The target was Immunity protein 7 from Cyanophyceae, or possibly one domain of it. The site lay mostly on helices, where hydrophobic side chains mixed with charged ones, and extended onto neighbouring strands.

Target sequence: MYEYHGWITLRMTPGEIDNEEALLWEVHQTIKNVLSSFNHRNRISDLKIMNGQYFLWIAGSANHASSEAKDLFDLLELISSKTPGSYGLVYILDDEAPESLSNKFQVVRIARGQVEKFQDNLLSPCIPVIEDP

Starting binder, a nanobody of 122 residues: QVQLQESGGGLVQPGGSLRLSCSASGSIDRFNSMGWYRQALGKQRELVANIFSFGGTDYIDSVKGRFTISRDNAKNMVYLQMNSLKPEDTAVYFCNAKDIDYRVGNKEYDYWGQGTQVTVSS

Residues are numbered sequentially along each chain, not by an antibody scheme. Binding was never measured: every structure and outcome described here was computed.

The starting design served as the first reference, meaning the best design so far, from which each variant was made and against which it was judged. In its CDR2 loop, F52 and F54 lay against target residues including V34 and D74, S53 hydrogen-bonded to the target's D71 and D74, and D58 paired with the target's K82. CDR1 touched target K70 and D74, while CDR3 reached target residues including F73, E77 and K117.

## Round 1: F54P/I100L/G105M

The triple swap F54P/I100L/G105M was predicted to diminish binding sharply. In CDR2, F54 had nestled among target V34, S37, F38, D71, D74 and L75. In CDR3, I100 had rested on target E77 and G105 had grazed K117. The variant could not be placed reliably on the target. Proline removes the aromatic ring and constrains the backbone, but this round could not separate the three swaps.

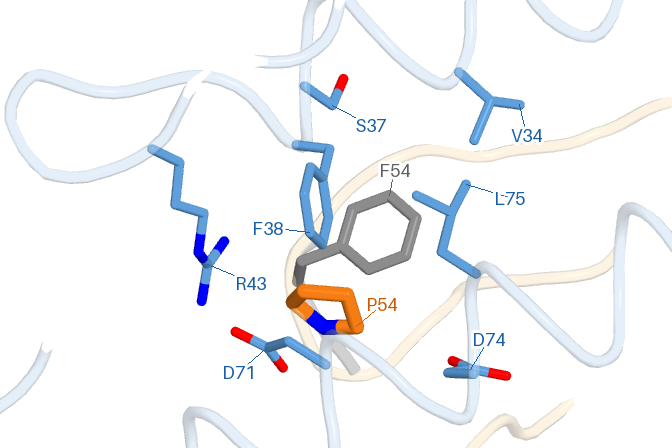
F54P laid onto the reference pose, with the old side chain gray, the new one orange, and target residues including V34, F38 and L75 blue. In every panel, a dashed line is a polar contact in that particular model; only those that persist from model to model count as bonds in the text.

## Round 2: F54N

With F54N alone, the nanobody was predicted to bind far more weakly, and no dependable binding mode emerged. Asparagine is small and polar, so it probably could not replace a phenyl ring against the target's hydrophobic V34, F38 and L75.

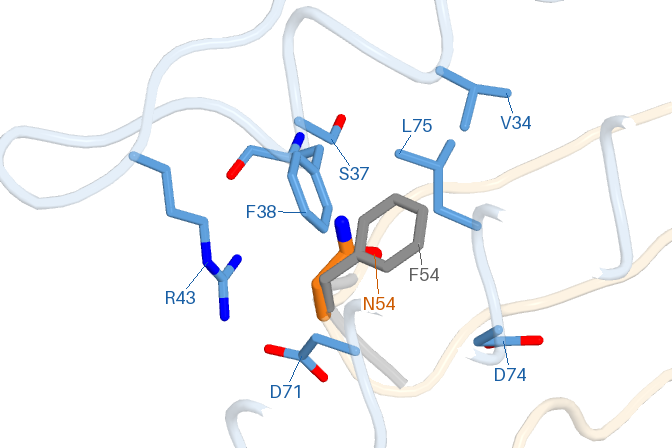
F54N overlaid on the reference pose, among target residues including V34, F38 and L75.

## Round 3: F54S

F54S underperformed in silico by a wide margin. The ring's contacts gave way to an uncertain placement of the whole binder. Serine can form hydrogen bonds, but it presumably left the same hydrophobic patch uncovered.

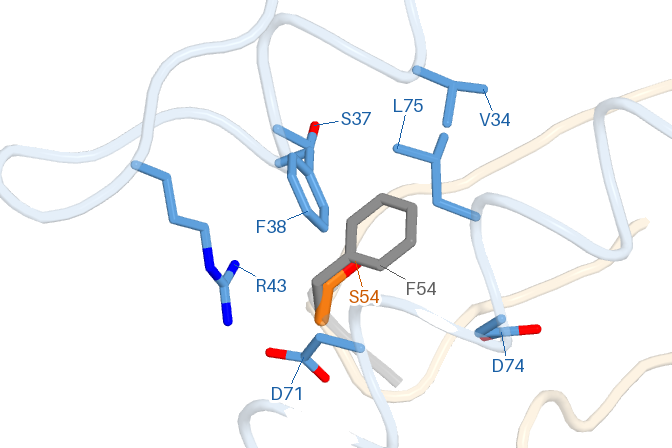
F54S superimposed on the reference pose, near target V34, S37, F38 and L75.

## Round 4: G55L

Swapping G55 of CDR2 for leucine lowered the predicted affinity. The glycine had only brushed target S37, yet the variant had no well-defined pose. Lost contacts hardly explain this. The loop may have needed glycine's backbone freedom, or lacked room for a side chain.

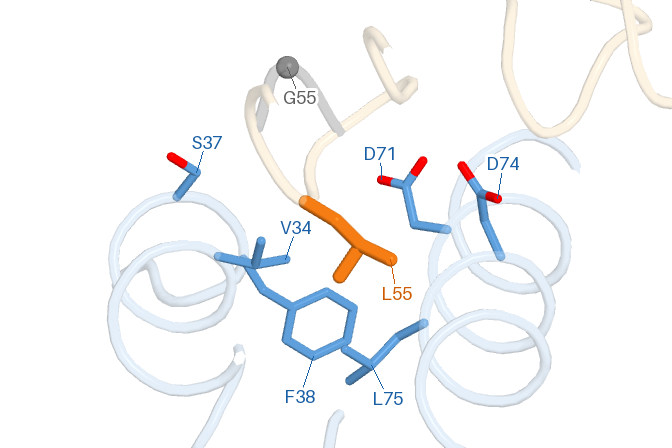
G55L laid onto the reference pose, with target V34, S37 and F38.

## Round 5: F52N

The CDR2 swap F52N was predicted to be very harmful. F52 had covered target V34, D74 and L78, and with asparagine the complex could not be modelled with confidence. The likely cause was the loss of nonpolar surface against the valine and leucine.

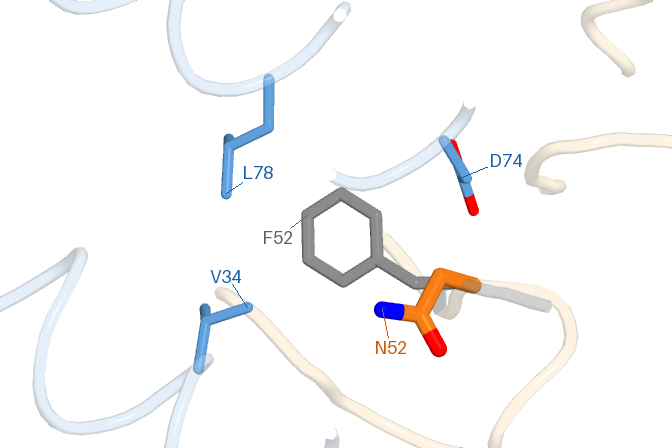
F52N overlaid on the reference pose, with target V34, D74 and L78.

## Round 6: F54A

For F54A, predicted affinity was far lower, and the binder's position again became uncertain. Alanine is nonpolar, but its methyl group cannot span target V34, F38 and L75. This suggested that size mattered at position 54, beyond simply avoiding polarity.

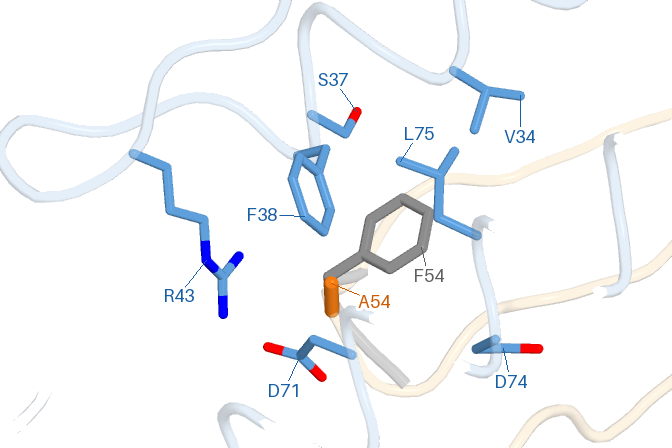
F54A set onto the reference pose, near target V34, F38, D74 and L75.

## Round 7: G55L/D58N/N106L

Together, G55L/D58N/N106L were predicted to diminish binding greatly. D58N removed the charge that had paired with target K82, and N106L altered a CDR3 residue at the fringe of target V115 and E116. No reliable pose was available to show new contacts. Since G55L had already underperformed alone, the round said little about its companions.

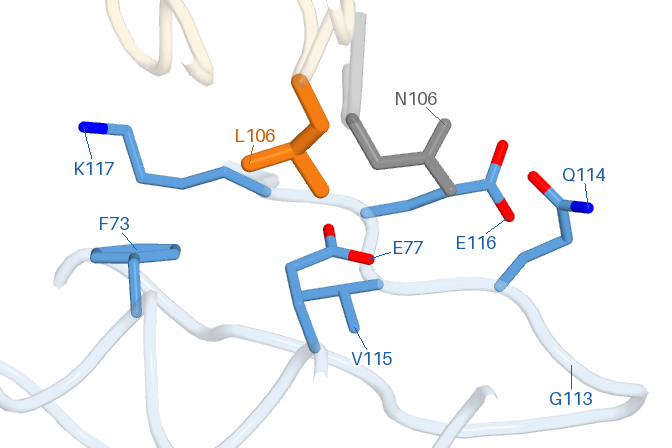
N106L laid onto the reference pose, near target F73, V115, E116 and K117.

## Round 8: D58G

The D58G variant was predicted to bind more weakly. Glycine left this CDR2 position with no side chain to form the salt bridge to target K82, and the pose was no longer trustworthy. Either the missing contact or a looser backbone could have been responsible. The starting design remained the reference.

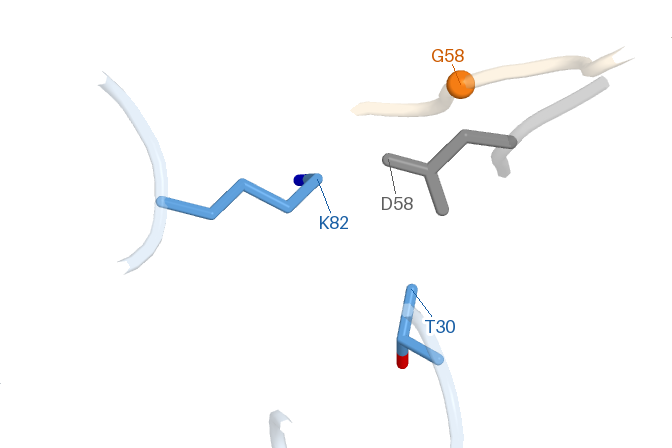
D58G with target T30 and K82.

## Round 9: D58Y

D58Y was predicted to boost binding, and the variant became the reference. Tyrosine gave up the salt bridge but lay against target T30 and K82. An aromatic ring can suit lysine, whose charge sits at the end of a long hydrocarbon stem. Taken with D58G, this suggested that reaching K82 mattered more than carrying a negative charge.

Elsewhere, binder S33 gained a backbone hydrogen bond to target D74, D99 a salt bridge to K70, and I100 contact with F73. Binder D29 and F54 lost their backbone hydrogen bonds to the target.

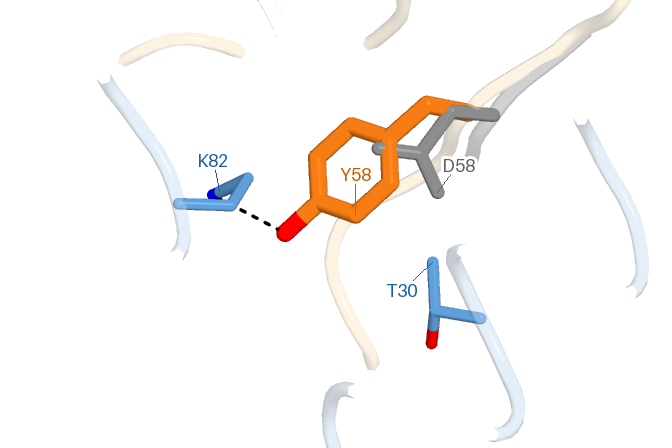
D58Y with target T30 and K82.

## Round 10: E108K

Adding E108K in CDR3 raised the predicted affinity, so the reference now carried D58Y/E108K. The glutamate had sat close to target E77, placing two negative charges together. Lysine lay along E77 and formed a salt bridge with it, most likely turning a repulsion into an attraction.

Other contacts rearranged too. Binder Y102 gained a hydrogen bond to target E77, and D29 and S53 engaged target K70, while the contacts just gained by S33, D99 and I100 disappeared.

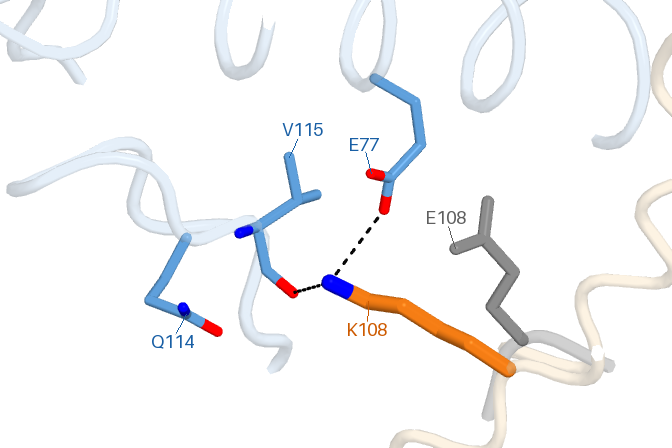
E108K with target E77, Q114 and V115.

## Round 11: Y58D/Y102W/N106L

The combination Y58D/Y102W/N106L outperformed the reference in silico and replaced it. Position 58 returned to aspartate and its salt bridge with target K82. In CDR3, Y102 had touched target F73 and V115 and hydrogen-bonded to E77 and the V115 backbone. W102 instead spread across A65, S66, A69 and F73, keeping the backbone hydrogen bond to K117. L106 lost asparagine's hydrogen bond to the target's K117 backbone but added F73 and V115 to its contacts with E116 and K117.

At target K70, binder R30, N32 and D99 took over from D29 and S53. Fuller hydrophobic coverage around F73 is a plausible reason for the gain, although no swap was isolated.

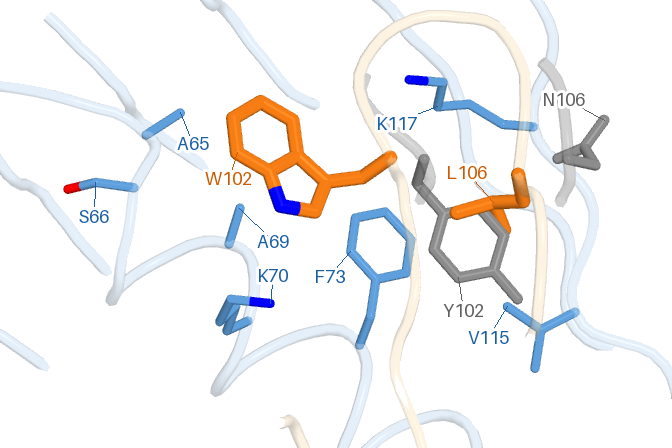
Y102W and N106L with target residues including A65, A69, F73 and V115.

## Round 12: N32K/G55E/G105W

N32K/G55E/G105W was predicted to be strongly harmful. In CDR1, N32 had hydrogen-bonded to target K70 and leaned on D74, whereas lysine found no stable partner, perhaps because K70 is also positive. E55, like the glycine, only skimmed target S37. W105 lay loosely by target K117, F118 and Q119, and the backbone hydrogen bond to K117 passed from binder position 105 to V104. The penalty could not be assigned to one swap.

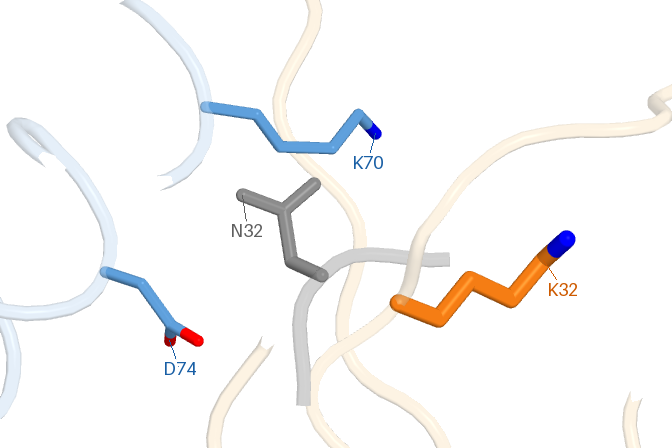
N32K with target K70 and D74.

## Round 13: N32Y/F54H/G56S

Predicted affinity with N32Y/F54H/G56S was lower, and the binder shifted on the target. Y32 touched target D74 and E77 but lacked the hydrogen bonds to K70. H54 met V34, D74 and L78, losing S37, F38, D71 and L75. In CDR2, S56 gained a hydrogen bond to target K82, while F52 slid from V34 and D74 toward S81 and K82. The new contacts apparently did not make up for the old.

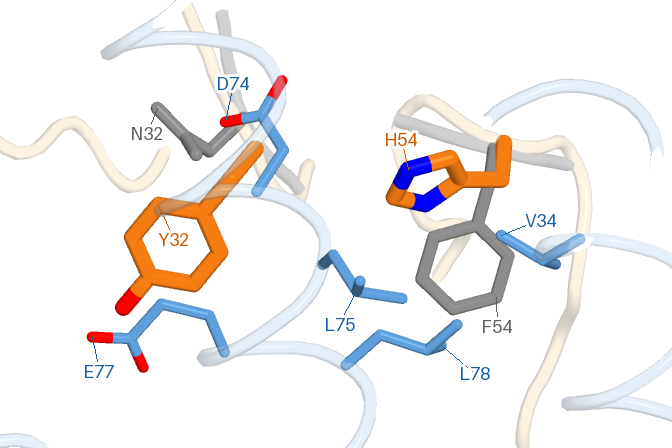
F54H and N32Y, with the old binder laid onto the new pose, near target V34, D74, E77 and L78.

## Round 14: N32S/G56V/L106N

The N32S/G56V/L106N variant underperformed in silico. S32 lost the hydrogen bonds to target K70 and scarcely reached D74. N106 recovered its bond to the target's K117 backbone but let go of F73 and V115. Although V56 found target T30, L78 and K82, the pose moved and binder F52 again left V34 and D74. Any of these changes could have contributed.

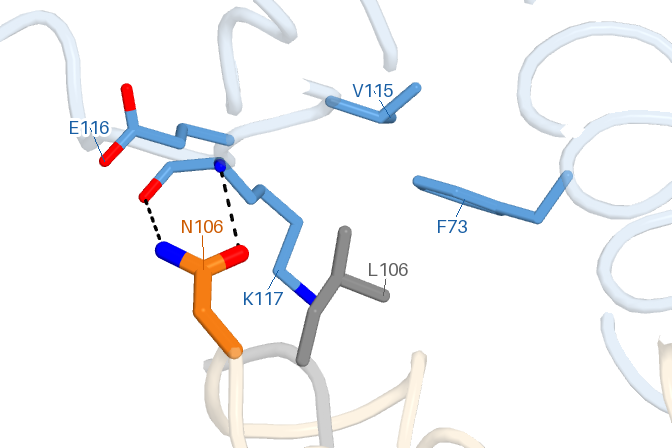
L106N with target F73, V115, E116 and K117.

## Round 15: L106F

On its own, L106F was predicted to diminish binding. Phenylalanine touched the same target residues as leucine (F73, V115, E116 and K117), so the local contacts did not explain the result. The bulkier ring may have nudged the loops: binder R30, N32 and D99 each lost an interaction with target K70, although D29 and S53 gained one.

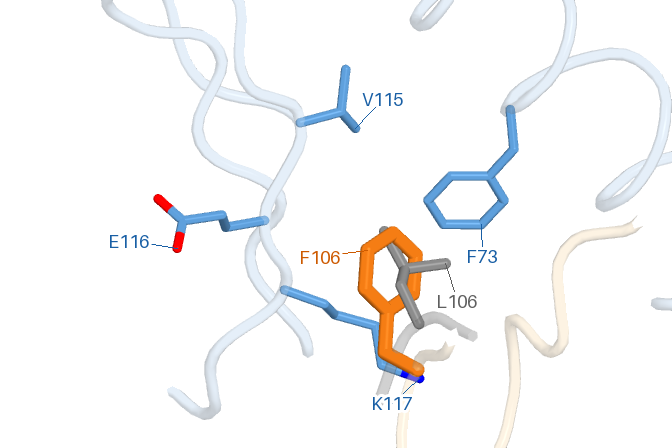
L106F with target F73, V115, E116 and K117.

## Round 16: S33D

With S33D in CDR1, the design was predicted to bind more weakly. Aspartate kept the backbone hydrogen bond to target D74 but pressed a negative side chain against that acidic residue. Repulsion probably outweighed the added contact, reversing the logic of E108K.

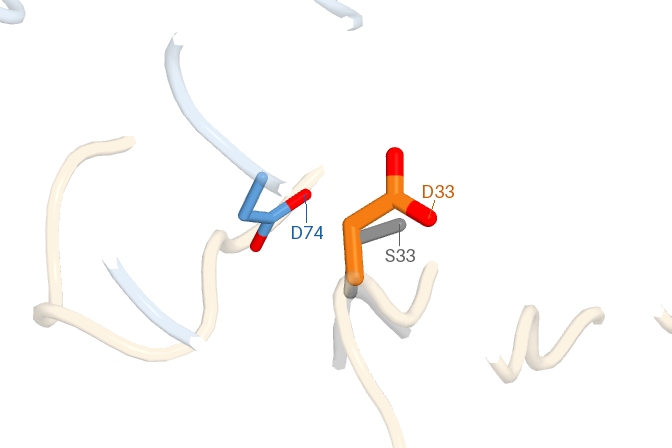
S33D with target D74.

## Round 17: F54N

F54N, this time made on the reference from round 11, gave a much lower predicted affinity. Without the ring against target V34, F38 and L75, the binder again had no convincing placement. The remodelled CDR3 apparently could not compensate for that loss in CDR2.

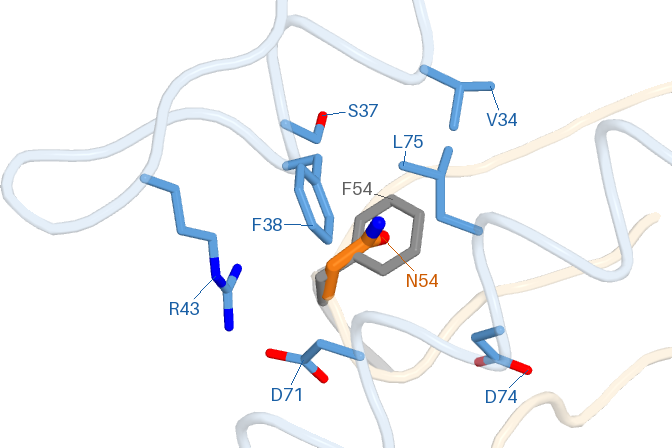
F54N laid onto the reference pose, near target V34, F38, D71 and L75.

## Round 18: I100V

The CDR3 swap I100V was predicted to be harmless but no real help, and the reference was kept. Both isoleucine and valine rested on target F73, which suggested that isoleucine's extra carbon contributed little.

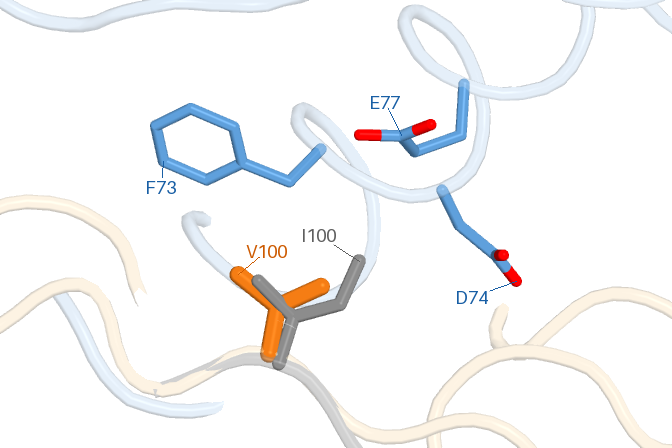
I100V with target F73, D74 and E77.

## The best design and what the target wants

The best design was the one from round 11, which was predicted to bind far more tightly than the start and had a confidently modelled interface. It carried Y102W/N106L/E108K, all in CDR3, since position 58 had reverted to aspartate.

Final sequence: QVQLQESGGGLVQPGGSLRLSCSASGSIDRFNSMGWYRQALGKQRELVANIFSFGGTDYIDSVKGRFTISRDNAKNMVYLQMNSLKPEDTAVYFCNAKDIDWRVGLKKYDYWGQGTQVTVSS

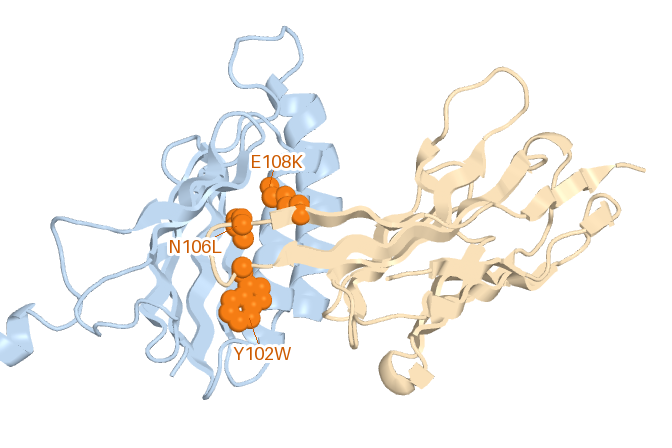
The whole final complex, with the target pale blue, the binder pale orange, and the side chains of Y102W/N106L/E108K as orange spheres.

The predictions favored large hydrophobic rings at binder positions 52 and 54, covering the target's V34, F38, L75 and L78. Around them, binder N32, S33, S53 and D99 supplied polar contacts to target K70, D71 and D74. Position 58 did best with a side chain that reached target K82: aspartate served, and tyrosine outperformed it in the only single-swap comparison.

In CDR3, the predictions favored a positive charge at 108, opposite target E77. They also favored tryptophan at 102 and leucine at 106 around target F73, although these arrived together. Either isoleucine or valine suited position 100.

The changes to avoid, by these predictions, were small or polar residues at 54, asparagine at 52, leucine at 55, glycine at 58, phenylalanine at 106, and acidic side chains beside the target's D74 or E77. Replacing binder N32 also deserves caution, although it was only tried alongside other swaps.